The target is a chemotaxis phosphatase CheX-like domain-containing protein from Bdellovibrionota, and the sequence used here may be a single domain of it. The site combines a helical face, a neighboring loop and part of a strand.

Target sequence: MTNQSNFLTFSKPFIDAAKNVFETMVFTKLDPQKPMVKTDSVSKGDISAVLGLNGEVEVDGEQKPYRAMLVISWPYDTYFKVASAMLMDTFTEYNDEIADVGGEICNMIMGNAKRDLATQGYTSNMAIPSMIEGSNHQIKYPAGTTVILIPIKSAHGDMYIELCYSQA

Starting design, an 80-residue minibinder: NKNGNVRIGTVDLPFKTDEGEEYIFEYVPVVKSNGPEVINEVKENGIFLFELWLIALDVSPDKIEKLRKELKKKLDKALN

Backbone model:
Amino acid sequence: MTNQSNFLTFSKPFIDAAKNVFETMVFTKLDPQKPMVKTDSVSKGDISAVLGLNGEVEVDGEQKPYRAMLVISWPYDTYFKVASAMLMDTFTEYNDEIADVGGEICNMIMGNAKRDLATQGYTSNMAIPSMIEGSNHQIKYPAGTTVILIPIKSAHGDMYIELCYSQA
Amino acid sequence: NKNGNVRIGTVDLPFKTDEGEEYIFEYVPVVKSNGPEVINEVKENGIFLFELWLIALDVSPDKIEKLRKELKKKLDKALN
């Protein structure tokens, strides 16, 4: 219960940030679908941006460590449309021009979420996002964490946000 | 999958709030058994995921808390 409540508090800034980044930089509204527990390591997309983060949060006068992982996954067709909208050009194949788009989206989401989290007493140390490309690629999650998957519908197609969070 | 009740697979529970709003609670258990641990999982994770979904839909915190309490009450009744 407490860990789930902390997850809800932590996750809201990222969900809000994702919606904002897509609306302002991709010109697309996100339509979140019912979240689920993800029980395997296989991505639902063909391209993933993976970001690890950690820090501390103040709870009742105590600093408690936390760690988290954000994953955003896109099928190829969705990724190409997102990249095309963001860069104002047409892309229909994976190439070096769009290889970093997912990471840049992830960085913008984290920048927005970091500001919101700071007002709630979180500190954040963020890794550089990792990009993974290939159908059926696997994602390595922190051991012992629950992975929550949020399917997202958009005008550019389906995509997926995944969140892991743990706090001492 | 008899009667739409808890089984390995999916748990479905349509519910209607006291104010007449209609929702379908859906949950896919991680535990692959029909014992008491599945019931606890449904109550704990199901409510958590429902709450997260409402957060994702930008529902107000006051309404989320109200809906969480109503869902918990109906799940306790349906599963106990």
């Amino acid at each position: 219960m407490t860990n789930q409540s902390n997850f809800l508090t932590f996750s809201k800034p990222f969900i809000d940030a994702a919606k904002n980044v897509f609306e302002t930089m991709v010109f697309t509204k996100l339509d979140p679908q019912k979240p689920m527990v993800k029980t395997d390591s296989v991505s639902k997309g063909d391209i993933s941006a993976v970001l690890g983060l950690n820090g501390e949060v103040e709870v009742d006068g105590e600093q408690k460590p936390y760690r988290a992982m954000l994953v955003i996954s896109w099928p190829y067709d969705t990724y190409f449309k997102v990249a095309s909208a963001m860069l104002m050009d047409t892309f229909t194949e994976y190439n070096d021009e769009i290889a970093d788009v997912g990471g840049e989206i992830c960085n913008m989401i984290m920048g927005n979420a970091k500001r919101d989290l700071a007002t709630q007493g979180y500190t954040s140390n963020m890794a550089i996002p990792s990009m993974i490309e290939g159908s059926n690629h696997q994602i390595k999650y922190p051991a012992g964490t629950t992975v929550i998957l949020i399917p997202i519908k958009s005008a550019h197609g389906d995509m997926y946000i995944e969140l892991c969070y743990s706090q001492a | 999958n008899k009667n739409g009740n808890v089984r390995i697979g999916t748990v479905d529970l349509p519910f209607k709030t006291d104010e007449g709003e209609e929702y379908i609670f859906e949950y896919v258990p991680v535990v692959k058994s029909n014992g008491p641990e599945v019931i606890n999982e449904v109550k704990e994770n199901g409510i958590f995921l429902f709450e997260l979904w409402l957060i994702a839909l930008d529902v107000s915190p006051d309404k989320i808390e109200k809906l969480r309490k109503e869902l918990k009450k109906k799940l306790d009744k349906a599963l106990n």

Target residues F7, L8, I15, P35, M36 and I148 offer a nonpolar surface, accompanied by charged residues such as K12, D16, K19, D31 and K34. The binder's first helix lays F48, L49, L52, W53, I55 and A56 against the site, and its second strand runs beside target K34. All structures and binding outcomes here are computed, and none has been tested by experiment. Each trial starts from the best design so far, called the template, and is compared with it.

Trial 1. The interface after I24D and E51W is plausibly far less stable. In the template, binder I24 makes a backbone hydrogen bond to target K34 and binder E51 rests on target L8. The variant has no reliable modeled placement, so neither substitution can be singled out.

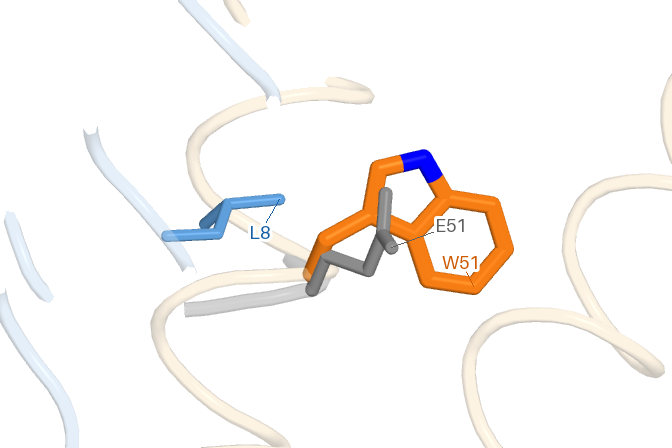
E51W beside target L8, with the old side chain in gray, the new one in orange and the target residue in blue. Each close-up shows one of several predicted models, with close polar atoms joined by dashes; the description keeps to bonds found in a majority of the models.

Trial 2. If Y27E, E44N and N45E are introduced, binding is predicted to weaken. Binder position 45 trades a hydrogen bond with target Q4 for packing against V37, while binder E27 and N44 only graze the target. Along the binder's strand, F25 gains contact with target K34, E26 exchanges its salt bridge to that lysine for a backbone hydrogen bond, and V30 leaves target V37 and T39. These mixed changes point to no single cause.

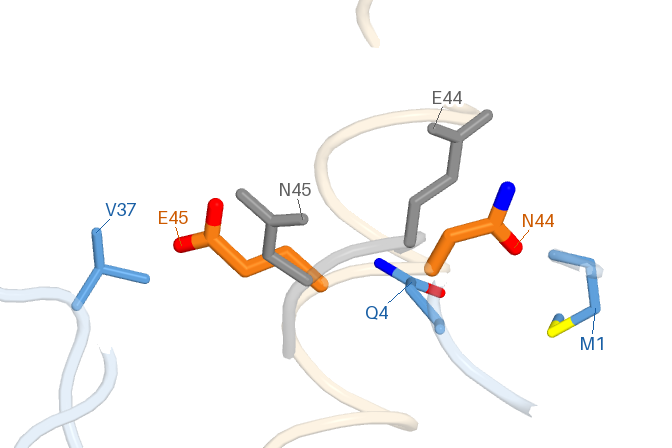
N45E and E44N with target M1, Q4 and V37.

Trial 3. The V30W, L52M and L57W variant's modeled grip is far looser than before, with no dependable bound arrangement. Binder V30 had rested on target V37 and T39, L52 on target L8 and P35, and L57 at the fringe of the site. The tryptophans may be too bulky, or methionine may fit less well than leucine.

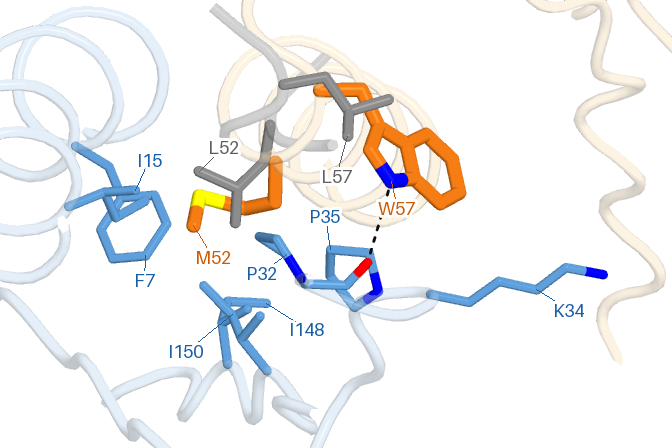
L52M and L57W with target residues including F7, I15, P32 and P35.

Trial 4. Predicted binding after G4N, Y23R and Y27E is far better than that of the template. Neither tyrosine had a lasting contact, whereas R23 forms a salt bridge with target D31 and E27 forms one with target K34. Binder N4 stays off the interface, and binder F25, E26 and V30 change contacts as in trial 2. Since that trial also included Y27E, the pairing of R23 with the loop's acidic residue is a likely contributor, though it is not isolated. This variant becomes the template.

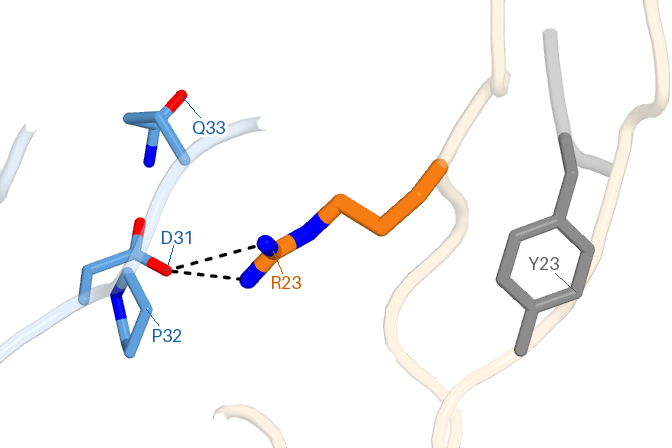
Y23R with target D31, P32 and Q33, the old binder laid onto the new pose.

Trial 5. Carrying E44Y, W53Q and I55W, the binder is expected to attach far less firmly. Q53 still lies along target Q33, K34 and P35 but lacks the tryptophan's hydrogen bond to the P32 backbone. Binder Y44 and W55 keep their predecessors' neighbors, and binder L52 loses target F7. Gains elsewhere, from binder D58 to target K12 and K19 and from binder L49 to target I148, do not compensate. Losing the broad indole ring at 53 may be part of the cost.

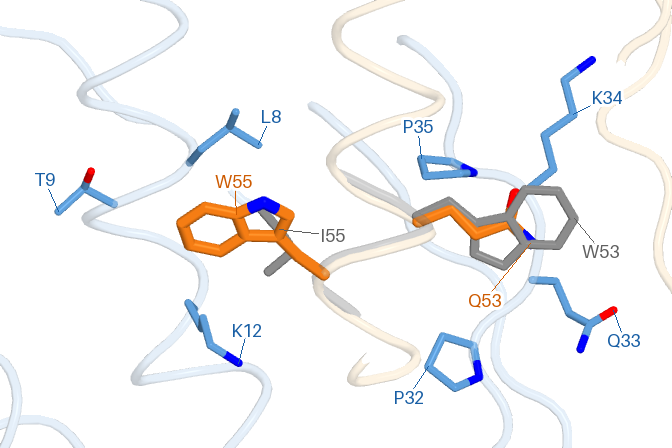
W53Q and I55W with target L8, K12 and the loop from P32 to P35.

Trial 6. The interface after N3I, N5G and D12T is predicted to be about as stable as before. None of these binder positions keeps contact with the target in either design, which fits the outcome. The trial 4 design remains the template.

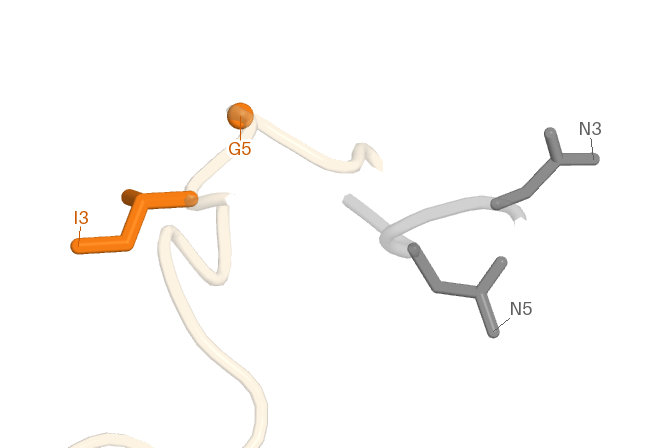
N3I and N5G, the old binder laid onto the new pose, with no target residue near enough to draw.

Trial 7. If L49G, L52V and A56F are introduced, binding is predicted to weaken greatly, and no convincing complex emerges. In the template, L49 covers target P35 and M36, L52 reaches target F7, L8, P35 and I148, and A56 sits against target I15 and P32. Shrinking the leucines probably removes nonpolar packing, glycine can destabilize a helix, and phenylalanine may not fit where alanine does.

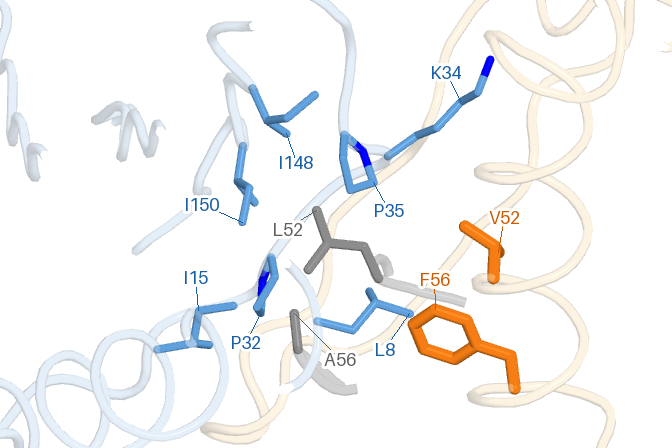
L52V and A56F laid onto the earlier design's pose, with target residues including L8, I15, P32 and P35.

Trial 8. The F48E and A56K variant's computed grip is far looser, and its position on the target is uncertain. Binder F48 had nestled among target Q4, F7, L8 and I148, while A56 had added a backbone hydrogen bond with target K19 to its packing. Both substitutions bring charge to largely nonpolar surroundings, where shedding water is likely to be costly.

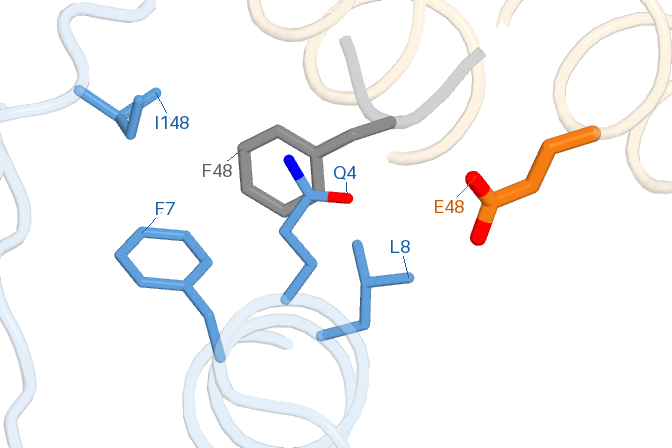
F48E laid onto the earlier design's pose, with target Q4, F7, L8 and I148.

Trial 9. Modeled binding after E51W, W53S and D58W is far worse than that of the template. Replacing binder D58 removes a negative charge near target D16, but serine could hardly span target P32 to P35 as W53 does. Binder position 51 also gains bulk beside target L8, as in trial 1. Without a trustworthy placement, these explanations remain tentative.

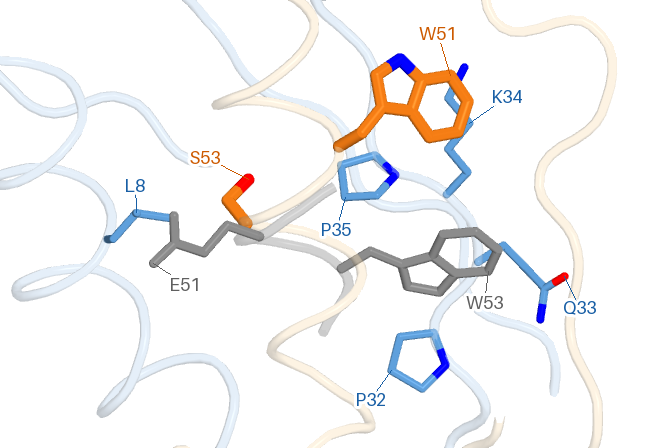
W53S and E51W laid onto the earlier design's pose, with target L8 and P32 to P35.

Trial 10. Carrying F25V, L49D and L52R, the binder is expected to attach far less firmly, and it finds no well-defined position. F25 had leaned on target K34, and both leucines had met the nonpolar surface around target P35. As in trial 8, burying charge is a likely problem, perhaps compounded by the smaller side chain at 25.

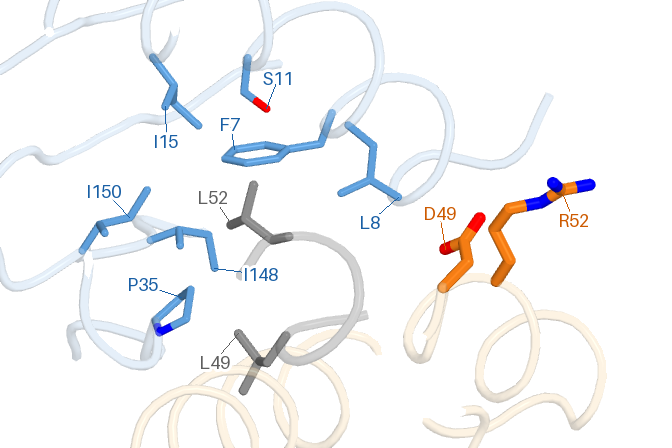
L52R and L49D laid onto the earlier design's pose, with target residues including F7, L8, P35 and I148.

Trial 11. The modeled interface after V6I, N45E and A78L is about as stable as before. Binder position 45 again gives up its hydrogen bond to target Q4 and rests against V37, while binder positions 6 and 78 make no lasting contact. The exchange looks roughly even here, and the template is kept.

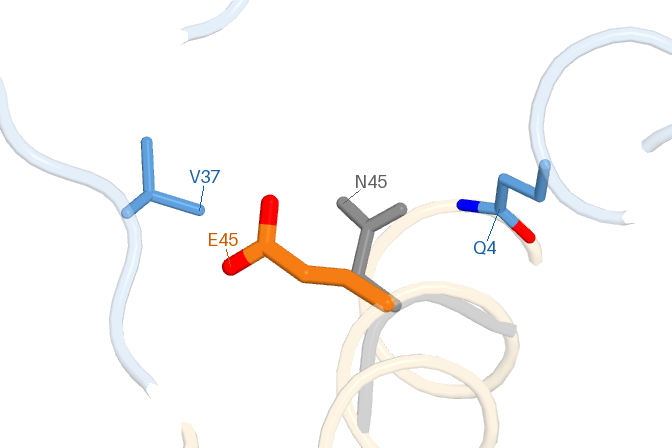
N45E with target Q4 and V37.

Trial 12. If E21I, E26S and F48D are introduced, binding is predicted to weaken sharply, with no reliable placement. E21I removes a like charge near target D31, and serine at 26 could in principle keep the backbone bond to target K34. Suspicion therefore falls on F48D, which, like F48E, offers a carboxylate to target F7, L8 and I148.

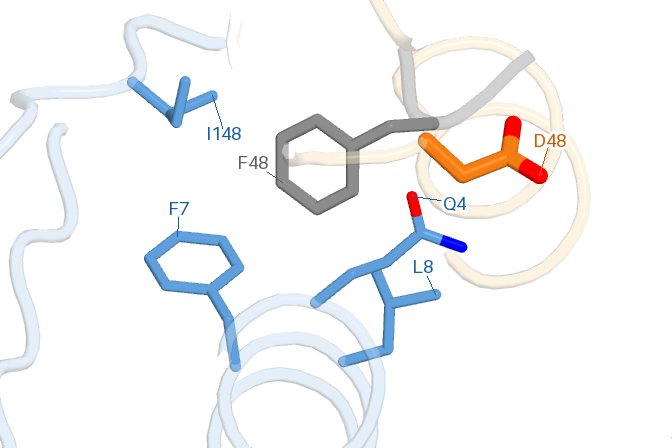
F48D with target Q4, F7, L8 and I148.

Trial 13. The E19W, E26P and I55Y variant's predicted grip is far looser than before. Binder position 19 loses its salt bridge to target K29, and Y55 keeps target K12 but loses L8. Binder P26 retains the backbone hydrogen bond to target K34 and also packs against it. The lost contacts may explain the decline, and proline may strain the strand.

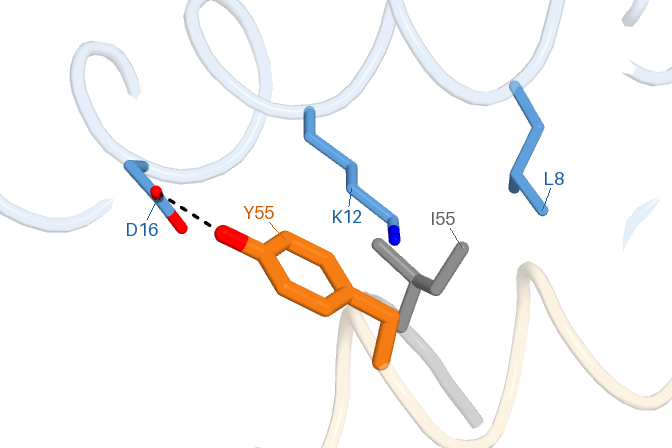
I55Y with target L8, K12 and D16.

Trial 14. Computed binding after G35E and N45E is better than that of the template. Binder position 45 once more switches from target Q4 to V37, E35 has no lasting target contact, and binder E27 loses its salt bridge to target K34. The contacts do not explain the gain, and N45E cannot take sole credit given trials 2 and 11. Both substitutions enter the template.

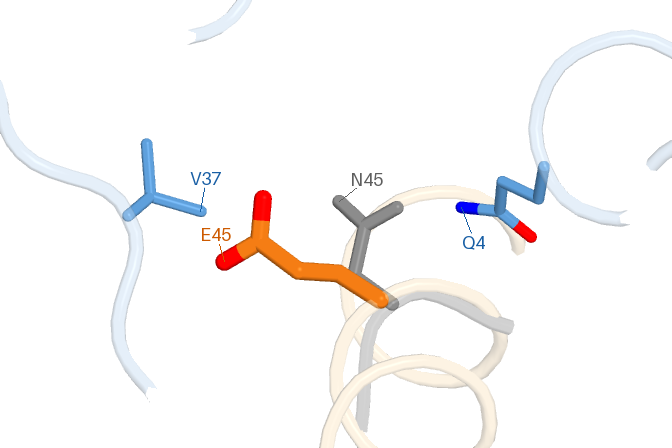
N45E shown beside target Q4 and V37.

Trial 15. Carrying G9E and E51T, the binder is expected to attach about as firmly as before. Binder position 9 stays off the interface, and T51 touches target L8 as the glutamate did. That contact apparently needs no negative charge. The template is unchanged.

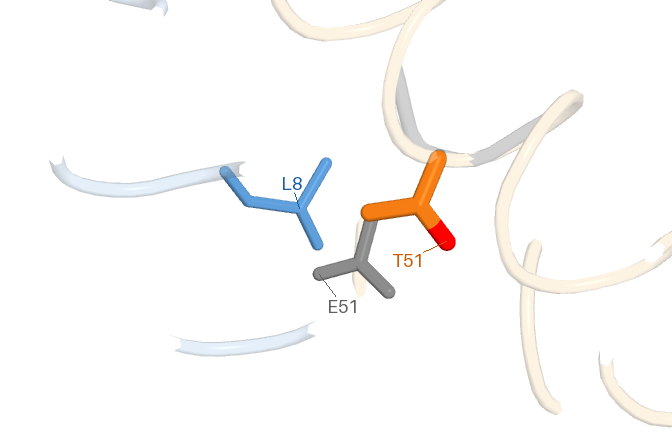
E51T with target L8.

Trial 16. The interface after E27Q, W53V and D58Y is predicted to be far less stable, with no credible bound arrangement. In the template, E27 only brushes target K34 and D58 lies near the like-charged target D16. W53V is the likeliest cause, since a valine side chain can neither cover target Q33 to P35 as broadly nor donate a hydrogen bond to P32.

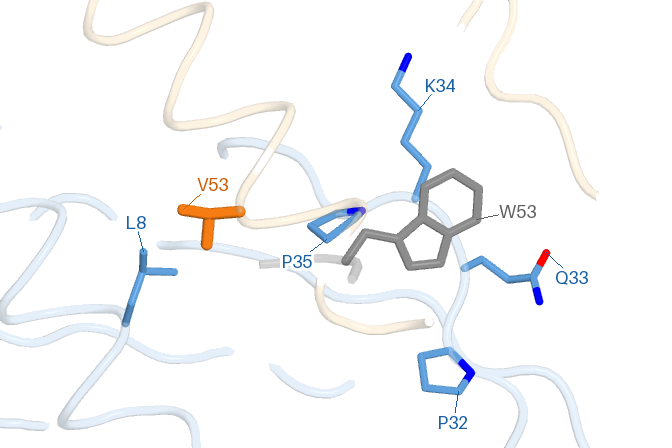
W53V laid onto the earlier design's pose, with target L8 and P32 to P35.

The best design is that of trial 14, which carries G4N, Y23R, Y27E, G35E and N45E and is predicted to bind far better than the start.

Final sequence: NKNNNVRIGTVDLPFKTDEGEERIFEEVPVVKSNEPEVINEVKEEGIFLFELWLIALDVSPDKIEKLRKELKKKLDKALN

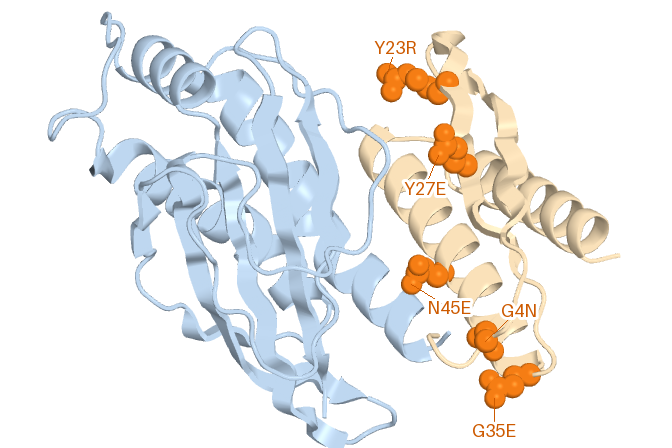
The final complex, with the target in pale blue, the binder in pale orange and the side chains that differ from the start as orange spheres.

The predictions favor a binder helix with a nonpolar face. It has an aromatic F48 against target F7, L8 and I148, leucines at 49 and 52 around target P35, I55 against target L8 and K12, and a small A56 beside target I15 and P32. Binder W53 both covers the target loop and hydrogen-bonds to its backbone. On the binder's strand, the favored arrangement has a positive R23 opposite target D31, with F25 and the E26 backbone holding target K34. There appears to be more freedom at binder position 45, which accepts asparagine or glutamate, and at 51, which accepts glutamate or threonine.

Because substitutions always came in groups, each positional preference is an inference. Taken together, the predictions favor avoiding charge at binder positions 48, 49, 52 and 56, smaller side chains at 49, 52 and 53, and bulky aromatics at 51, 55 and 56.